Tuning a nanobody against a GCN5-related N-acetyltransferase

The target is a GCN5-related N-acetyltransferase from Bacillota: MKFEYLVEDQKYIPLIATWLHKEFVENFKPGISLENVVQKLYSHKKLEFPITIIAKEGDQCIGTVSLFENDFKGMKVKPWLASLIVDKQHRGTGIGKGLINEITNVALNMGYKKLYLRTEHAAEYYKKLGWLFIDKRTDDSGIETELFSKEIN

The starting nanobody, numbered sequentially along its chain like the target: QVQLQESGGGLVQAGGSLRLSCATSTHLSSLKVMAWFRQAPGKEREFVAVLWIEISYRDYANSVKNRFTISRDNAKNTVYLQMNSLKPEDTAVYYCAASEQYVNGYTESLFDNWGQGTQVTVSS

In silico complex, binder last:
Amino acid sequence: MKFEYLVEDQKYIPLIATWLHKEFVENFKPGISLENVVQKLYSHKKLEFPITIIAKEGDQCIGTVSLFENDFKGMKVKPWLASLIVDKQHRGTGIGKGLINEITNVALNMGYKKLYLRTEHAAEYYKKLGWLFIDKRTDDSGIETELFSKEIN
Amino acid sequence: QVQLQESGGGLVQAGGSLRLSCATSTHLSSLKVMAWFRQAPGKEREFVAVLWIEISYRDYANSVKNRFTISRDNAKNTVYLQMNSLKPEDTAVYYCAASEQYVNGYTESLFDNWGQGTQVTVSS
């Protein structure tokens, strides 16, 4: 299993866009097309926000995670872990933890001491990984979410 | 079952050009991904080019990049492979492939629908 920046292997952008659109966009943001997601992924970088890391096994992309400057407008903190997806056939194999570790290292190398996330349905997963619950909030679109942070070292 | 039919193969001199066609039995909009593969004698089938239909994303094998172009004509339900600056090593049977699902990578096992192939021979 190998981790790479998406910007260094952009052939996976169409696939990752289909995952992100299905998981986070299709039912929640009906004005955003698959093509819009593709365009946003092309703007992802290595040394500045937004950043995306992919997990690969051979020539297959098996997971993705991103680092954003902001993922919840109600909090003026950065950076945010977001867009964590593991390929359906590879779930439950530790790939998600591997991606979290890699994006945490990216945040550390950028000089951050704290990492944030929001989740609508995976709060117990992050609690078990040592993330601290901050608050339960509603975003500008009316979506209820739980906010977490983790000290990173 | 989607049916695919290749045409346009033949004999061509090195440095020449050829355009392959792949006609489909269905509207292109019902497909997610179309690709070209090729197989030289004694070798395994290898990826050549891919087109993601909905977003018009294209990619190519390094060996053909900047010489081959994949394109489409929605009105004819046809995908093309324009092959320029042909070399003897491009000699192969060329296969059109299609998937009704998004694919992860470019291996032949990811495609459910295949044409019968068309021979391209490049003479020196």

Nothing here is measured in a lab: every structure and every effect on binding is a computed prediction.

1. What happens with N104→M in the binder's CDR3, where asparagine packs against the target's L15, Q60 and C61 and hydrogen-bonds to the C61 backbone? Predicted affinity is far lower, and the starting design remains the running best. The candidate has no reliable docked structure. Methionine cannot replace the amide's hydrogen bonding, which may be part of the cost.

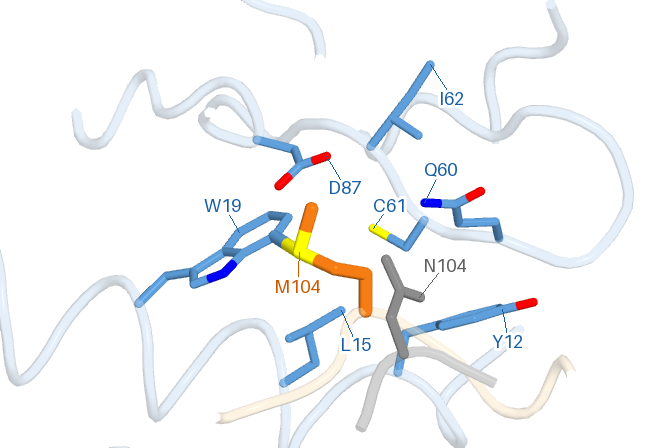
N104→M near target L15, Q60 and C61, with the old side chain gray, the new one orange and the target's residues blue. Throughout, dashed lines are the polar contacts of just the one model drawn; the description keeps to bonds found in a majority of the models.

2. Binder Y102, also in CDR3, rests on the target's helical T18, so how does Y102→H fare? It is expected to hurt badly and is dropped. The complex becomes uncertain, perhaps because the smaller, more polar ring covers this spot less well.

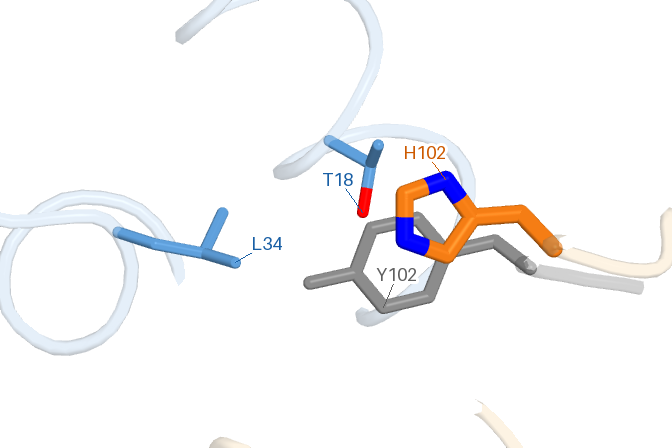
Y102→H beside target T18 and L34.

3. In CDR2, binder I55 touches the target's P14, L34, E35 and V38. What does I55→V do? It is predicted to boost binding greatly, and this candidate becomes the running best. Valine leaves P14 but keeps the other three contacts, while the backbone of binder S56 gains a hydrogen bond to target E35. Being one carbon shorter probably lets the loop settle against that helix.

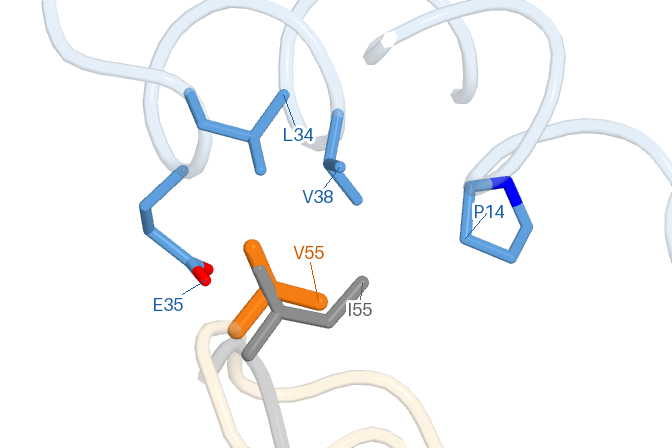
I55→V among target P14, L34, E35 and V38.

4. With V55 in place, what comes of N104→L, replacing the asparagine that meets target L15, Q60 and C61? The substitution is predicted to be very damaging and is not kept. No dependable binding arrangement emerges. Leucine is close to asparagine in shape, so the missing side-chain bond to the C61 backbone may matter in this setting.

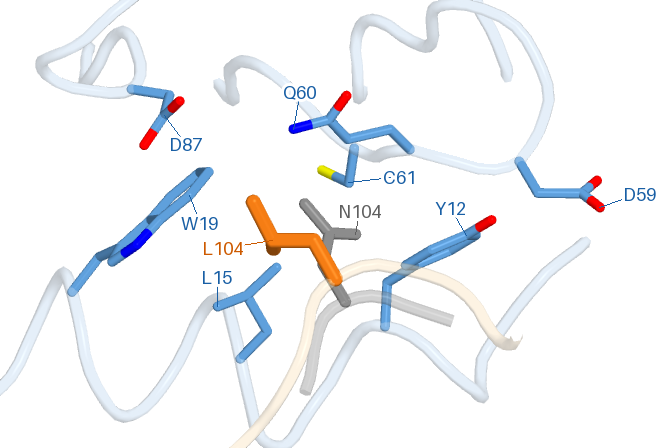
N104→L near target L15, W19, Q60 and C61.

5. Binder G105 in CDR3 only grazes the target's Y12 and D59. How does G105→Q affect the design? It is predicted to diminish binding sharply, so glycine stays. The candidate cannot be placed on the target with confidence. Glutamine may crowd the site, or the loop may need a backbone shape that glycine adopts more easily.

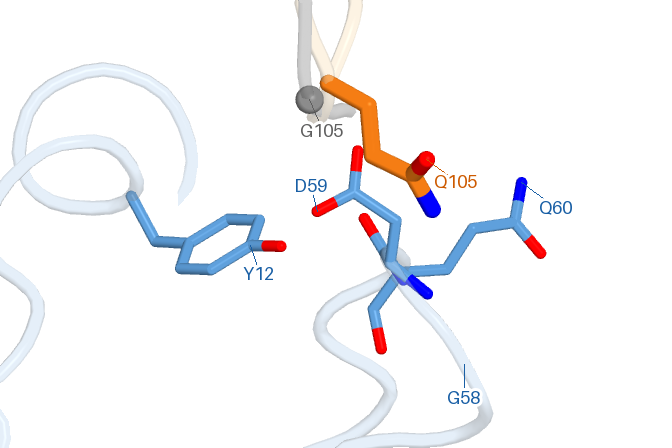
G105→Q overlaid on the earlier design's pose, near target Y12, D59 and Q60.

6. What about L110→N, at a binder CDR3 position with no consistent target contact? Predicted affinity is higher, giving a new running best. N110 just brushes target Q60, and binder Y106 trades its packing on target K11 for a hydrogen bond to that residue's backbone. A polar side chain may suit this edge of the interface, or the benefit may come indirectly through the loop's shape.

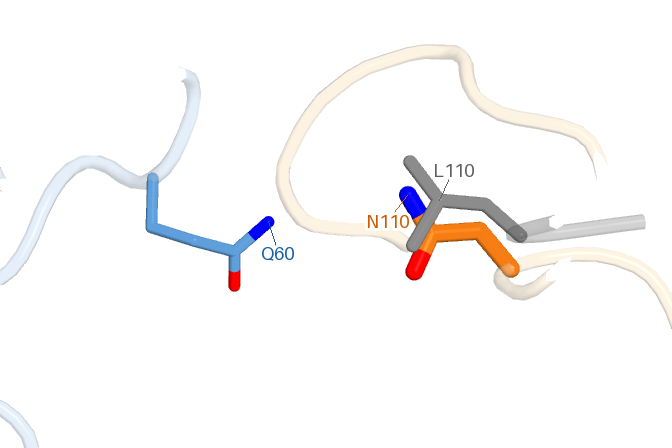
L110→N beside target Q60.

7. How do E54→L, Y57→I, N104→M and T107→S behave together? In the running best, E54 lies against target L34, Y57 against K11, P14 and Y42, and N104 against L15, Q60 and C61, while T107 skims target D59. The set is predicted to be very harmful and is discarded. Docking is unreliable, and no single substitution can be blamed, although methionine at 104 also fares poorly alone.

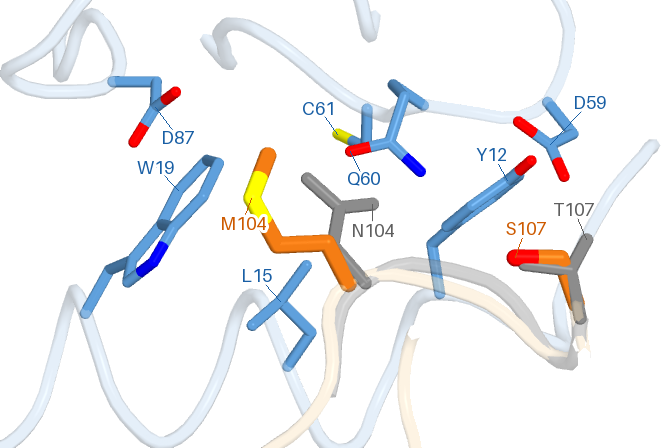
N104→M and T107→S overlaid on the earlier design's pose, near target L15, D59, Q60 and C61.

8. What does N104→L do now that the binder carries N110, and N104 hydrogen-bonds to target Q60 as well as C61? It is expected to hurt, though less than before, and asparagine stays. Leucine packs on target L15, W19, Q60 and D87, a backbone-to-backbone bond holds C61, and binder N110 bonds to Q60. In CDR2, however, V55 loses target V38, S56 loses its bond to E35, and Y57 loses K11. Leucine seems to fit locally at the other loop's expense.

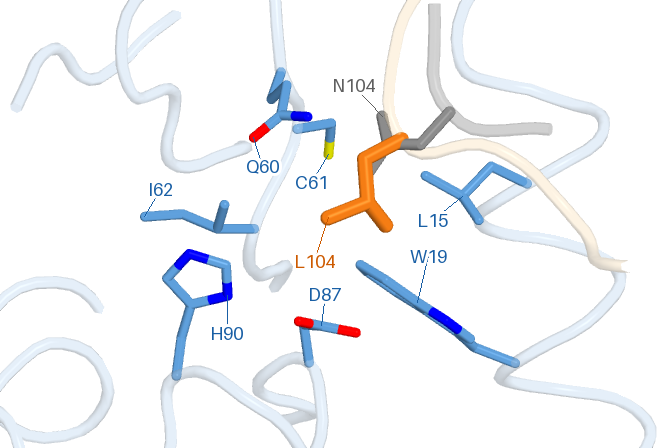
N104→L among target L15, W19, Q60, C61 and D87.

9. What follows from combining Y57→W, D59→Y, N104→I and Y106→N in the binder? Y57 sits on target K11, P14 and Y42, the binder's own D59 grazes K11, N104 holds L15, Q60 and C61, and Y106 bonds to the K11 backbone. Predicted affinity is much lower, and none is carried forward. No trustworthy complex results. Disturbing three neighbors of target K11 at once may be too much, but the individual effects cannot be separated.

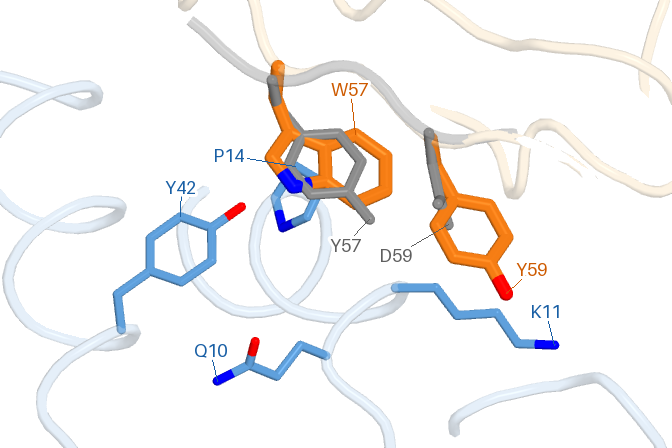
Y57→W and binder D59→Y overlaid on the earlier design's pose, near target K11, P14 and Y42.

10. Binder Y102 still lies on target T18, so what is the effect of Y102→K? It is predicted to diminish binding severely, and tyrosine is retained. Lysine reaches both L15 and T18, and binder Y106 regains its packing on target K11, but the bond from S56 to E35 and the contact of Y57 with K11 disappear. A flexible, charged chain may be a poor match for this uncharged patch.

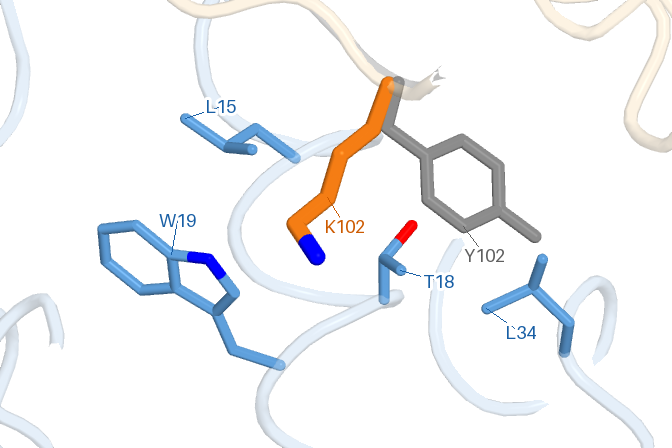
Y102→K near target L15, T18 and W19.

11. How does the binder respond to V55→K, where valine nestles against the target's L34, E35 and V38? The substitution is predicted to be highly damaging and is set aside. The binding geometry is left unresolved. Lysine could in principle pair with E35, but it is probably too long and too polar for the space beside L34 and V38.

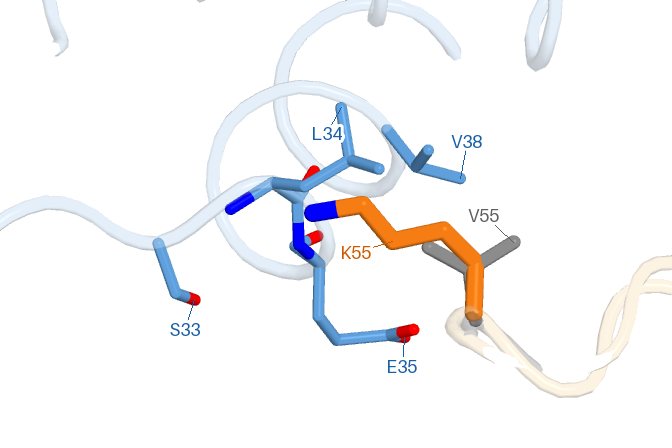
V55→K overlaid on the earlier design's pose, near target L34, E35 and V38.

12. What results from I53→L, Y57→W, Y102→P and N104→L together? Binder I53 has no lasting target contact, Y57 covers K11, P14 and Y42, Y102 covers T18, and N104 meets L15, Q60 and C61. The combination is expected to help and becomes the running best. L53 stays off the target, W57 packs on K11 and P14 and hydrogen-bonds to Y42, and P102 keeps T18. L104 contacts L15, W19, Q60 and D87, with a backbone bond to C61. Elsewhere, binder Y106 packs on target K11, T107 packs on D59 and N110 bonds to Q60, though S56 loses its bond to E35. Since leucine at 104 is unfavorable alone, its companions presumably accommodate or outweigh it, perhaps with proline stiffening CDR3. None can be credited individually.

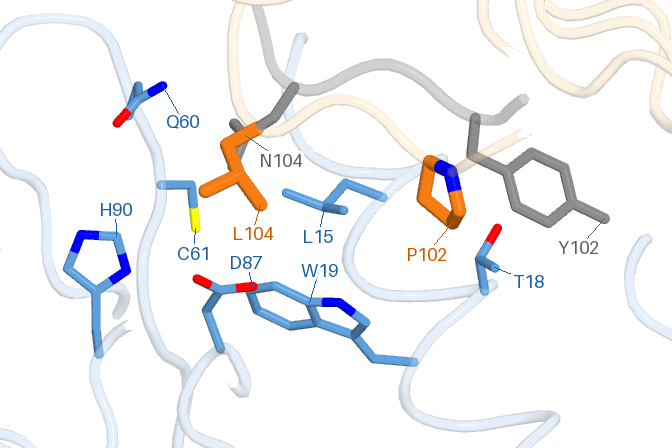
N104→L and Y102→P near target L15, T18, W19, Q60, C61 and D87.

13. Binder W57 now spans target K11 and P14 and bonds to Y42. What does W57→L bring? Predicted affinity is far lower, so tryptophan stays. Leucine touches only P14, and it probably lacks the breadth and the hydrogen-bonding group needed to link all three residues.

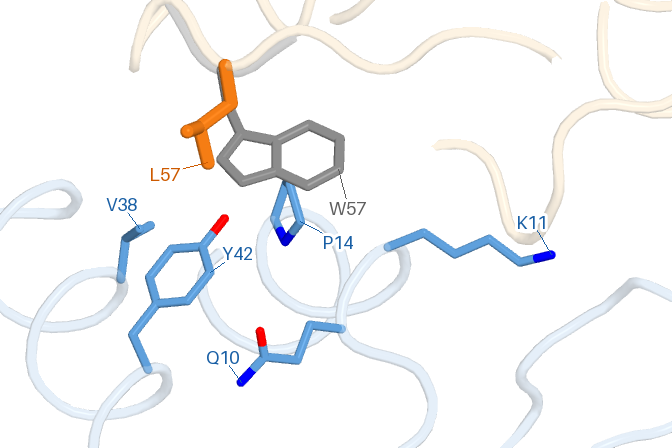
W57→L near target K11, P14 and Y42.

14. And W52→L, at the CDR2 tryptophan that lies over the target's P14 and L15? It is predicted to be severely harmful and is rejected. The candidate finds no convincing position on the target. Leucine is hydrophobic too, which suggests that the size and flat face of the ring matter.

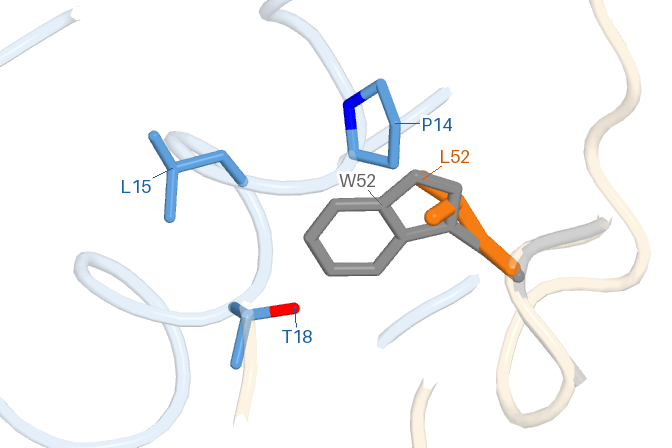
W52→L overlaid on the earlier design's pose, near target P14, L15 and T18.

15. What happens when V55→H puts a ring in place of the valine facing target L34, E35 and V38? This is expected to hurt greatly, and valine is kept. The modelled complex is too uncertain to read. Together with isoleucine and lysine, histidine suggests that this site has little room beyond a valine.

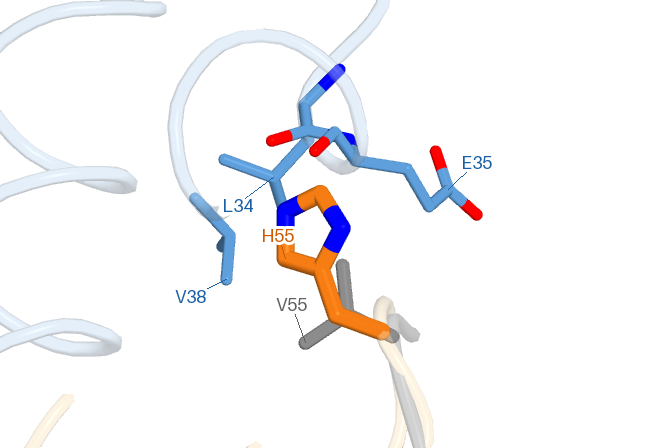
V55→H overlaid on the earlier design's pose, near target L34, E35 and V38.

16. How do W52→P, E54→D, W57→V and T107→K fare as a group? Binder W52 covers target P14 and L15, E54 touches L34, W57 engages K11, P14 and Y42, and T107 packs on D59. They are predicted to diminish binding drastically, leaving the running best unchanged. No credible docking remains. Removing both tryptophans is a likely cause, since replacing either alone is costly, but the other substitutions may contribute.

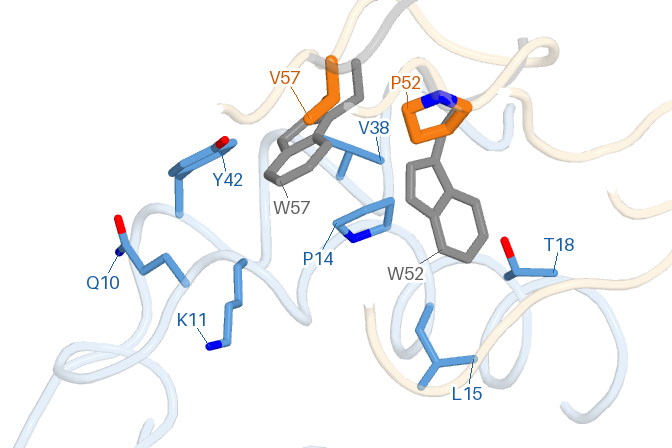
W57→V and W52→P overlaid on the earlier design's pose, near target K11, P14, L15 and Y42.

The best design overall is candidate 12, carrying I53→L, I55→V, Y57→W, Y102→P, N104→L and L110→N. Its interface is confidently modelled, and its predicted affinity is far higher than the starting design's.

Its sequence is: QVQLQESGGGLVQAGGSLRLSCATSTHLSSLKVMAWFRQAPGKEREFVAVLWLEVSWRDYANSVKNRFTISRDNAKNTVYLQMNSLKPEDTAVYYCAASEQPVLGYTESNFDNWGQGTQVTVSS

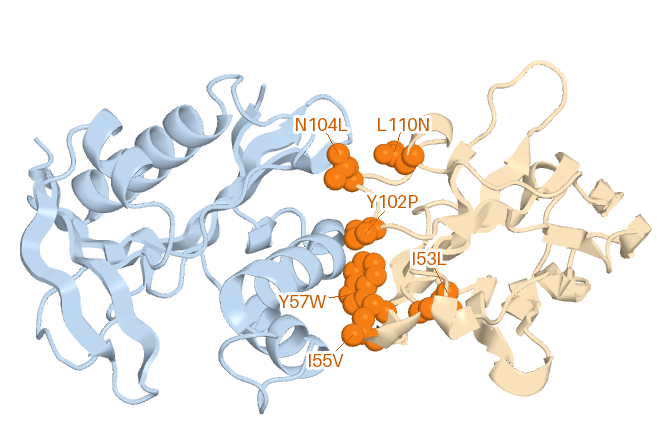
The whole final complex, with the target pale blue, the binder pale orange and the side chains that differ from the start as orange spheres.

In CDR2, the predictions favor large aromatic side chains over the target's P14: tryptophan at binder position 52, also covering L15, and a hydrogen-bonding ring at 57, reaching K11 and Y42. Position 55 does best with a small hydrophobic valine against L34, E35 and V38.

In CDR3, they favor tyrosine or, in the final combination, proline at 102 over target T18. Position 104 should sit against L15 and hydrogen-bond to the C61 backbone, using asparagine or, only alongside its companion substitutions, leucine. Glycine is preferred at 105 and a polar asparagine at 110 near target Q60, while Y106 and T107 add contacts with target K11 and D59.

The predictions argue against shrinking either tryptophan to leucine, enlarging positions 55 or 105, placing histidine or lysine at 102, and making 104 hydrophobic on its own.